Minibinder design against the Mastrevirus replication-associated protein

The target was the replication-associated protein of Mastrevirus, a genus of plant DNA viruses. Its site combined a helix, several strands and the loops around them. All structures and binding outcomes described here were computed rather than measured.

Target sequence: MDGRGNQDERRPGTRIPSLYICGPTRTGKTTWARSLGRHNYWNGTIDFTTYDEHATYNVIDDIPFKFVPLWKQLIGCQSDFTVNPKYGKKKKIKGGIPSIILCNSDEDWMNSMSGQQKDYFEANCVTHYMYDGETFFARESSSH

Starting minibinder, 64 residues: MTREELAELAEEIMADFPEDSDIYKLLQRMKETIETDPFFDPRGNKLLRSVFLDWLDQIREELR

Computed backbone of the complex, before any changes:
Amino acid sequence: MDGRGNQDERRPGTRIPSLYICGPTRTGKTTWARSLGRHNYWNGTIDFTTYDEHATYNVIDDIPFKFVPLWKQLIGCQSDFTVNPKYGKKKKIKGGIPSIILCNSDEDWMNSMSGQQKDYFEANCVTHYMYDGETFFARESSSH
Amino acid sequence: MTREELAELAEEIMADFPEDSDIYKLLQRMKETIETDPFFDPRGNKLLRSVFLDWLDQIREELR
């Protein structure tokens, strides 16, 4: 009767939180995020026509919050949602996978969100803000 | 938390998902990264360890 969001009759059970990493450029964020397996990758814009139905997660790299369509579905692991591309046919997206969101410090999504959007974001994402000098490559620091 | 303990956490979480699910496959790749990445070291790369720990721990909390 009432919606519980992901109304999958097989009841996958629990949402998997997405991951948000905000930090400086040239710290290895993208290389690391893309190293975890088969994934959808979007930089600059979201393009659902390239969606890989076999991906195990998404990487949303350096896209301002206001330009990410269906961000709730992407970070909330929503299954079986429909998109309406501006220049294409409707497409059904399998979904049901978490997202890794990568932002540079000057494009932090939190600066663009309303209070309700922040509530949803915080309920569905684990966040990391990188300190100066931190890198994903450890030995050969790029912070110098 | 040591590299081995973190890999065990990933494996514990994997048990709650079907082996053919997308999430199981992602967790499996996380575990493999934890076990094999030459730059992953609890004493060396605090950021990488922290990211995996916080993400896996929250996944576990969502299963409770």

In the starting model, the binder's second helix lay against target Ile16, Leu36, Thr56, Tyr57, Ile97 and Pro98. Its third helix ran from target Trp32 and Phe136, past Leu19 and His128, to Pro17. Each variant was made from the current lead, the best design up to that point, and compared with it.

Once Phe52Ile and Ile59Val were introduced into the third helix, the predicted interaction weakened sharply. Binder Phe52 had rested on target Trp32 and Leu36, whereas isoleucine found no lasting partner. Val59 still met target Ile16 and Pro17, but the pose shifted and binder Trp55 left target Pro98 and Ile100. The missing aromatic ring was the likelier cause, and the starting design stayed in place.

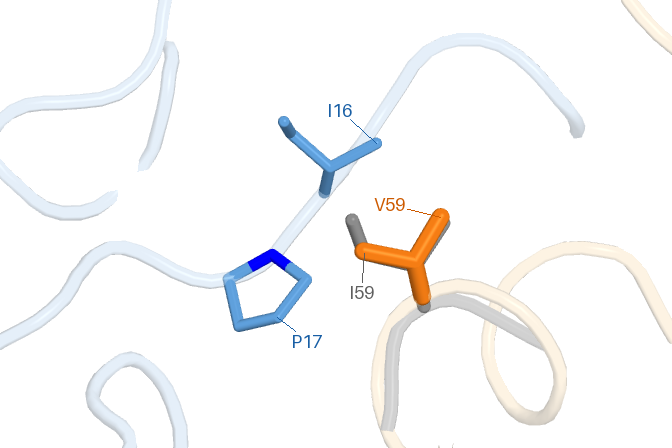
Ile59Val beside target Ile16 and Pro17, with the old side chain in gray, the new one in orange and target residues in blue. Here and below, any dashes link polar atoms that lie close in one sampled model; the text follows the consensus of the predictions, so the two can differ.

For Asp16Ser and Trp55Tyr, the predicted binding verdict was favorable. Binder position 16, in the first helix, had no stable contact in either form. Tyr55 kept tryptophan's hydrogen bond to the target Pro17 backbone and its contact with Leu19, while trading Pro98 and Ile100 for packing against Pro17, Ser18 and Val126. The smaller ring may have fitted better along these strands. Both changes were carried forward.

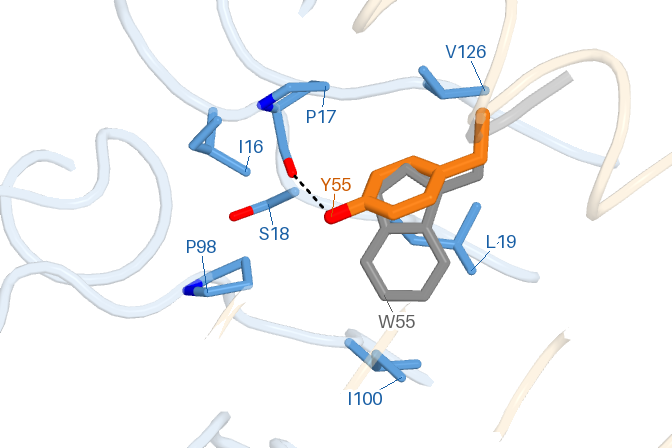
Trp55Tyr among target Pro17, Ser18, Leu19, Pro98, Ile100 and Val126.

When Phe17Tyr and Glu62His were introduced into the current lead, modelled binding was greatly weakened. Binder Phe17, in a loop, had lain against target Ile16, but tyrosine only grazed Arg15 and Ile16. Near the end of the third helix, His62 settled on target Pro17, which glutamate had merely brushed, and binder Gln58 lost its contact there. Either a hydroxyl beside a nonpolar patch or competition for that proline could have been responsible. Neither change was kept.

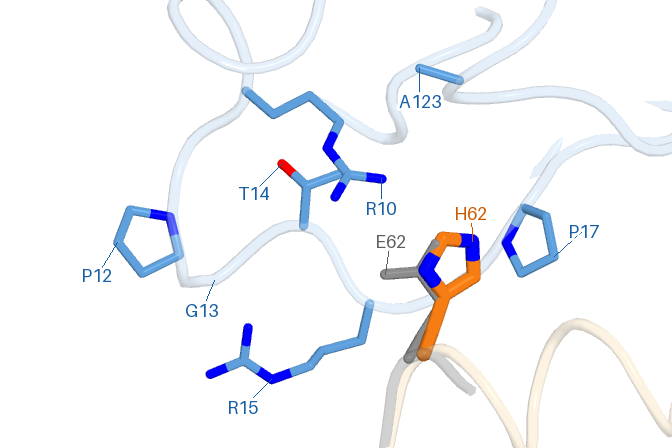
Glu62His with target residues including Thr14, Arg15, Pro17 and Ala123.

With Leu26Lys and Leu63Lys in place, the computed interaction became much weaker. The binder could no longer be placed reliably on the target. Its Leu26, in the second helix, had sat against target Leu36 and Tyr57, while its Leu63 had no regular partner. Putting a charge into the hydrophobic contact at position 26 was the more plausible problem, and the variant was dropped.

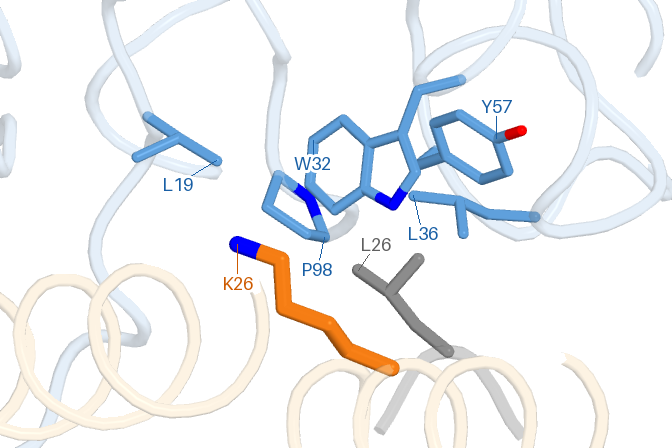
Leu26Lys laid onto the earlier design's pose, near target Leu19, Trp32, Leu36, Tyr57 and Pro98.

The predicted verdict on Arg29Phe and Asn45Met was strongly unfavorable. In the second helix, Phe29 preserved arginine's contact with target Leu36 and added Gly37. In the following binder loop, however, Asn45 had hydrogen-bonded to the backbone of target Thr135 and Phe136. Methionine, lacking the amide, held on to nothing there, which probably outweighed any added packing. The current lead stood.

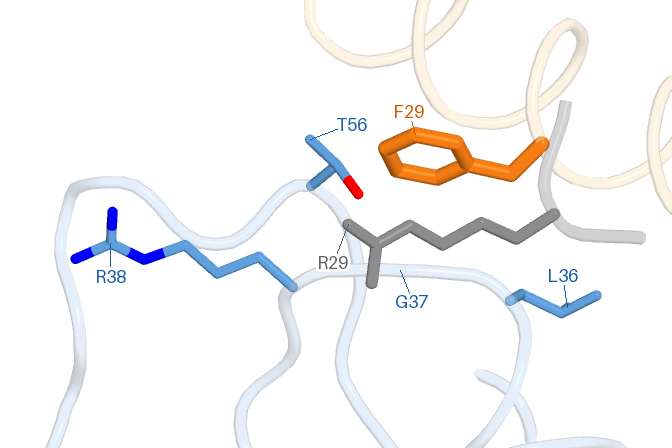
Arg29Phe beside target Leu36, Gly37, Arg38 and Thr56.

Once Ile23Arg and Glu62Asp were made, the modelled interaction weakened severely. Arg23, in the second helix, retained isoleucine's contact with target Ile16 and gained a hydrogen bond to the Thr14 backbone. Binder Asp62, like the glutamate before it, only skimmed the target. The pose moved, bringing binder Ile59 onto target Ile16 and taking binder Gln58 off target Pro17. The new bond apparently did not compensate for the rearrangement, and both changes were discarded.

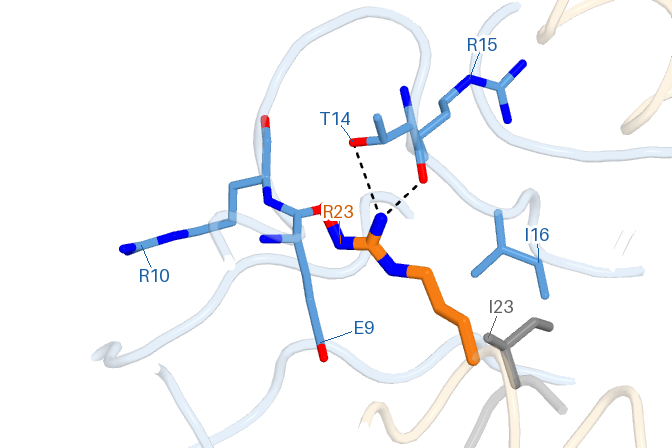
Ile23Arg near target Glu9, Arg10, Thr14, Arg15 and Ile16.

For Asp22Pro and Lys46Ala, the computed verdict was favorable. Pro22 touched target Thr56 and Ile97 just as aspartate had, and binder position 46 remained without a steady partner. Elsewhere, binder Arg29 gained a hydrogen bond to the target Ser35 backbone. Proline often suits the start of a helix, so it may have steadied the second helix while offering a less polar surface, though its effect was not isolated. This variant became the current lead.

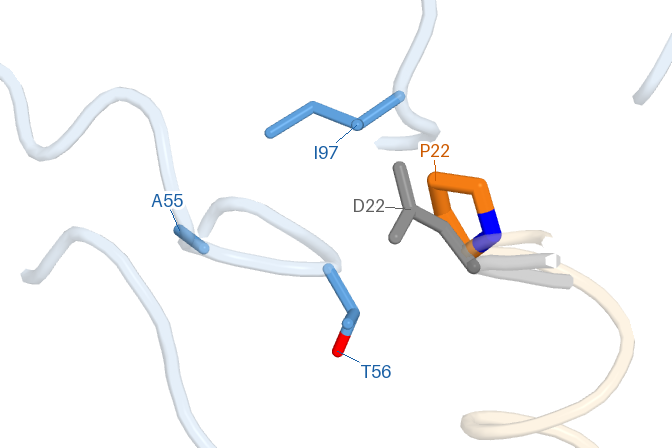
Asp22Pro beside target Ala55, Thr56 and Ile97.

When Phe40Leu and Ser50Arg were introduced, predicted binding was essentially unchanged. Leucine gave up the contacts that binder loop residue Phe40 had made with target Thr31, Trp32 and Phe136, while position 50 in the third helix only brushed target His128 either way. Binder Asp54 replaced Leu47 against that histidine, and binder Tyr55 lost target Leu19. The contacts did not explain why these losses cost so little. The current lead was retained.

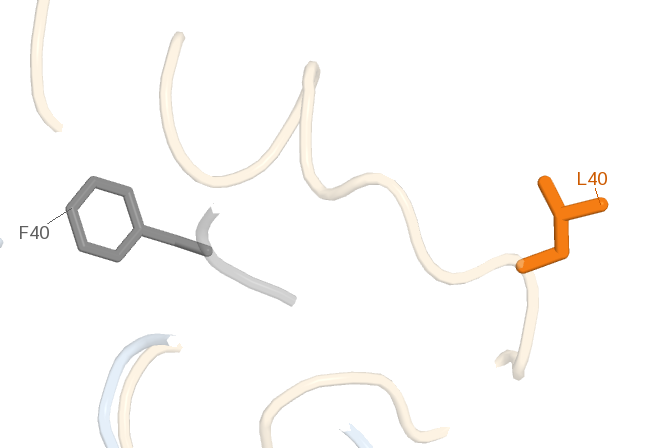
Phe40Leu with the old binder laid onto the new pose and no target residue close enough to be drawn.

After Ile23Tyr and Pro42Trp were introduced, the predicted interaction weakened. Tyr23 reached beyond target Ile16 to Arg15 and Pro98 and hydrogen-bonded to the Gly96 backbone. Trp42, at a previously unengaged loop position, met target Arg139. Yet the pose shifted, and binder Met30, Gln58 and Glu62 lost target Trp32, Pro17 and Arg15, respectively. The larger rings seemed to gain local contacts at the expense of the wider fit, and they were not kept.

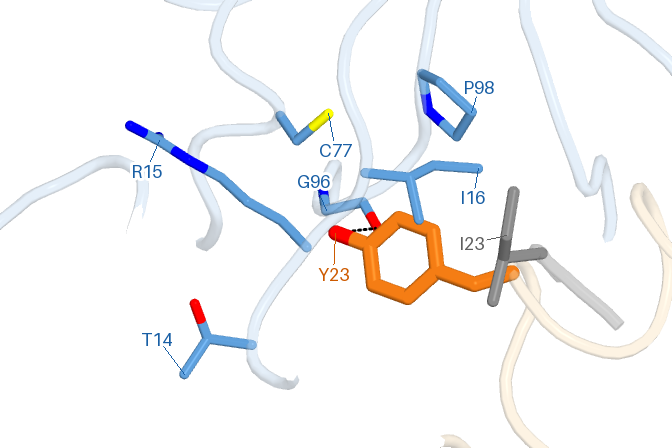
Ile23Tyr with target residues including Arg15, Ile16, Gly96 and Pro98.

The modelled verdict on Pro22Glu and Tyr55Trp was unfavorable. Glu22 kept target Thr56 and Ile97 and added a salt bridge to Lys94. Trp55 returned to target Pro98 and Ile100, giving up tyrosine's packing on Pro17, Ser18 and Val126. Binder Phe52 regained target Trp32 and Leu36, but binder Arg29 lost its hydrogen bond. The result supported keeping Pro22 and Tyr55, without showing which mattered more.

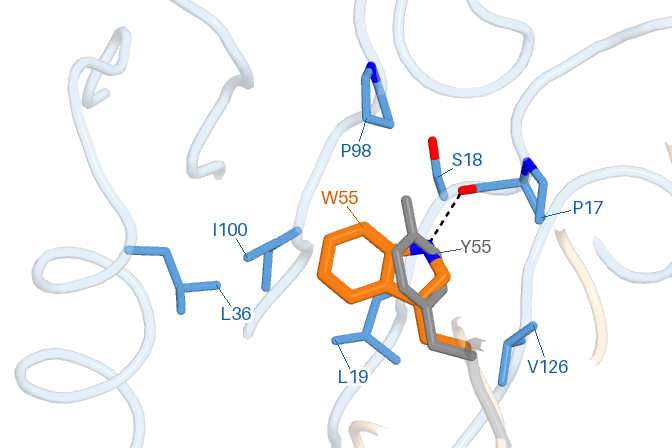
Tyr55Trp among target Pro17, Ser18, Leu19, Pro98, Ile100 and Val126.

When Glu62Gly and Leu63Ala were introduced, computed binding fell steeply. In the current lead, these third-helix residues lay against target Arg15 and Thr14, respectively, and their small replacements hardly reached that loop. Binder Arg29 also lost its bond to target Ser35, and binder Leu47 left target Thr135. Reduced packing and glycine's tendency to fray a helix may both have contributed. The variant was set aside.

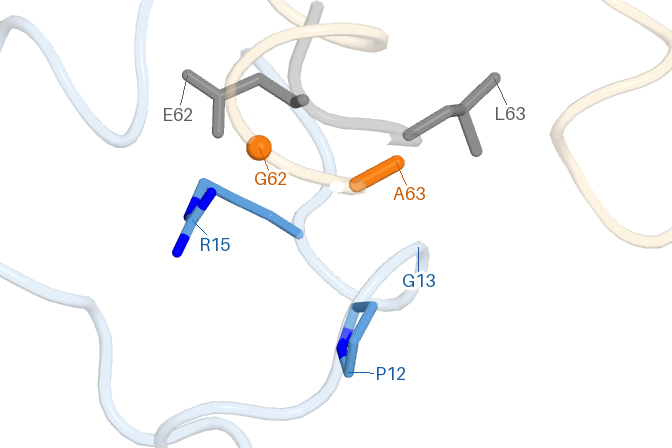
Glu62Gly and Leu63Ala near target Pro12, Gly13 and Arg15, with the old binder laid onto the new pose.

Once Pro22Thr and Asp54Trp were introduced, the predicted interaction weakened drastically, and no dependable pose emerged. Binder Pro22 had rested on target Thr56 and Ile97, while Asp54, in the third helix, had lightly touched target Val126 and His128. Tryptophan may have been too bulky there, or the proline may have been missed, but there were no trustworthy new contacts to judge from. Neither change went forward.

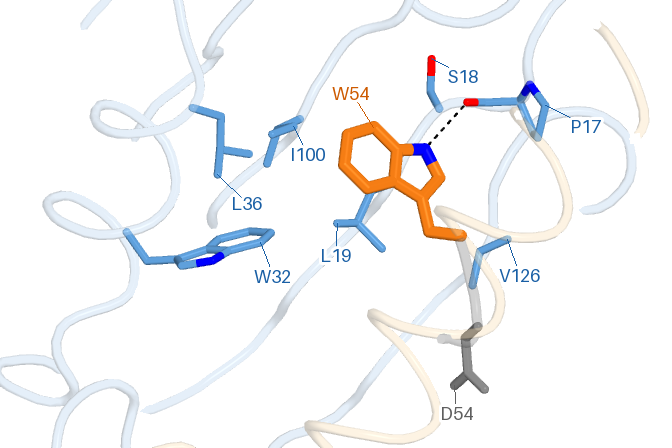
Asp54Trp with target residues including Pro17, Ser18, Leu19 and Val126.

For Arg43Gln and Asp54Glu, the computed verdict was neutral. Binder loop position 43 had no persistent contact before or after. The longer Glu54 formed a hydrogen bond to target His128, which aspartate had only grazed, and binder Leu63 picked up target Arg11. An exposed hydrogen bond competes with water, which might explain the lack of benefit. The current lead stayed as it was.

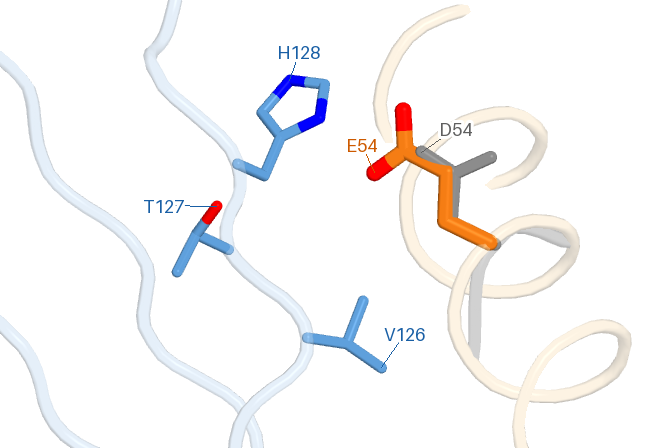
Asp54Glu beside target Val126, Thr127 and His128.

When Phe39Asp and Leu63Tyr were introduced, modelled binding was weakened. Binder loop residue Phe39 had shared a backbone-to-backbone hydrogen bond with target Ala138, whereas aspartate made only glancing contact with Ala138 and Arg139. Binder position 63 switched from target Thr14 to Ile16. A side chain can influence where its backbone sits, so the aspartate may have unsettled the loop. The variant was not adopted.

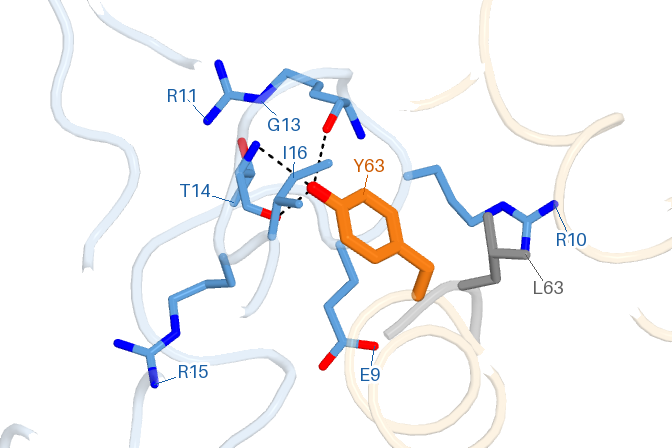
Leu63Tyr with target residues including Thr14, Arg15 and Ile16.

Once Thr33Gln and Arg43Asp were introduced, the predicted interaction strengthened. Thr33, in the second helix, had scarcely reached the target helix, but glutamine hydrogen-bonded to its Trp32 and Ser35. Binder position 43 still had no stable partner. Binder Arg29, Phe52 and Asp54 gained packing on target Gly37, Trp32 and His128, respectively, although some second-helix contacts, including the Arg29 hydrogen bond, were lost. Glutamine's reach was the most direct explanation, but the charge reversal could also have helped. Both changes were kept.

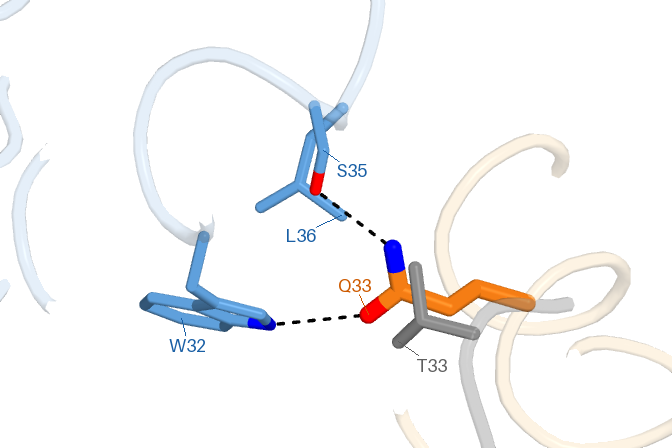
Thr33Gln beside target Trp32, Ser35 and Leu36.

For Lys25Asn and Met30Phe, both in the second helix, the predicted verdict was strongly unfavorable. The new residues kept their respective target partners, Thr56 and Leu36, and binder Leu26 regained the latter. However, binder Arg29 lost target Gly37, and binder Phe40 lost target Thr31 and Trp32. A rigid ring in place of flexible methionine may have disturbed its neighbors, though the contacts did not fully explain so large a drop. Neither change was retained.

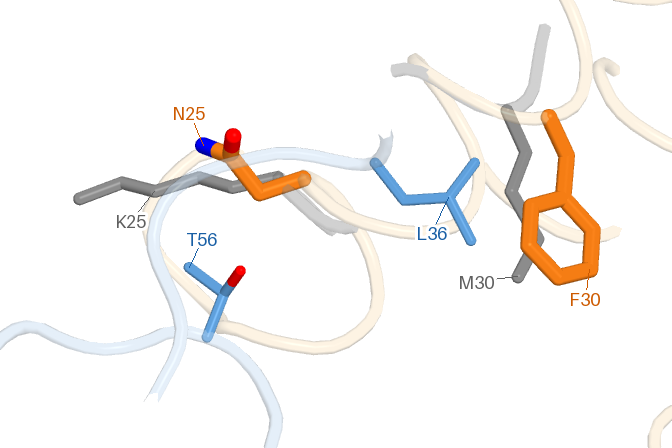
Lys25Asn and Met30Phe with target Leu36 and Thr56.

The best design overall carried Asp16Ser, Asp22Pro, Thr33Gln, Arg43Asp, Lys46Ala and Trp55Tyr. It was predicted to bind far better than the starting design, with a confidently modelled interface.

Final sequence: MTREELAELAEEIMASFPEDSPIYKLLQRMKEQIETDPFFDPDGNALLRSVFLDYLDQIREELR

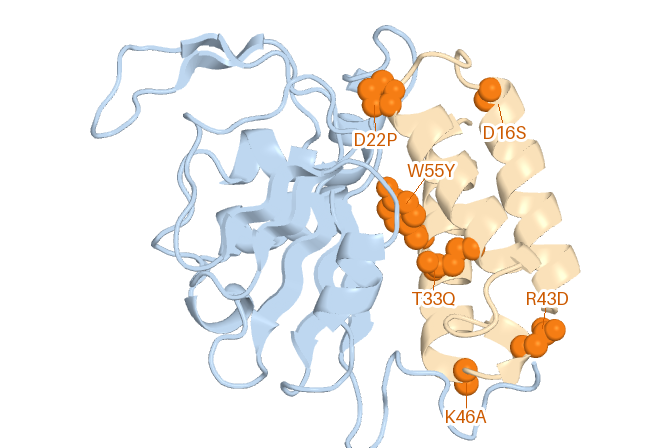
The whole final complex, with the target in pale blue, the binder in pale orange and side chains that differ from the start as orange spheres.

Taken together, the predictions favored a hydrophobic binder face with well-placed polar groups, although changes always came in pairs and single-position preferences remain inferences. Binder Leu47, Leu48, Val51 and Phe52 covered the patch around target Trp32 and Phe136. Binder Phe17 and Ile23 held target Ile16, binder Gln58 and Ile59 met target Pro17, and binder Leu26 and Met30 lay on target Tyr57 and Leu36. Around these, the favored binder residues were proline at 22, a long amide at 33 to reach the target helix, and asparagine at 45 and tyrosine at 55 to bond with the target backbone.

The predictions tolerated the substitutions tried at binder positions 40, 43 and 50, and either acidic residue at 54. They went against variants with lysine at 26, larger side chains at 17, 23 or 30, aspartate at 39, isoleucine at 52 or tryptophan at 54, and against every variant that replaced Glu62 or Leu63. Above all, they favored preserving the overall fit, since every variant that shifted the pose fared worse, even when it added a hydrogen bond.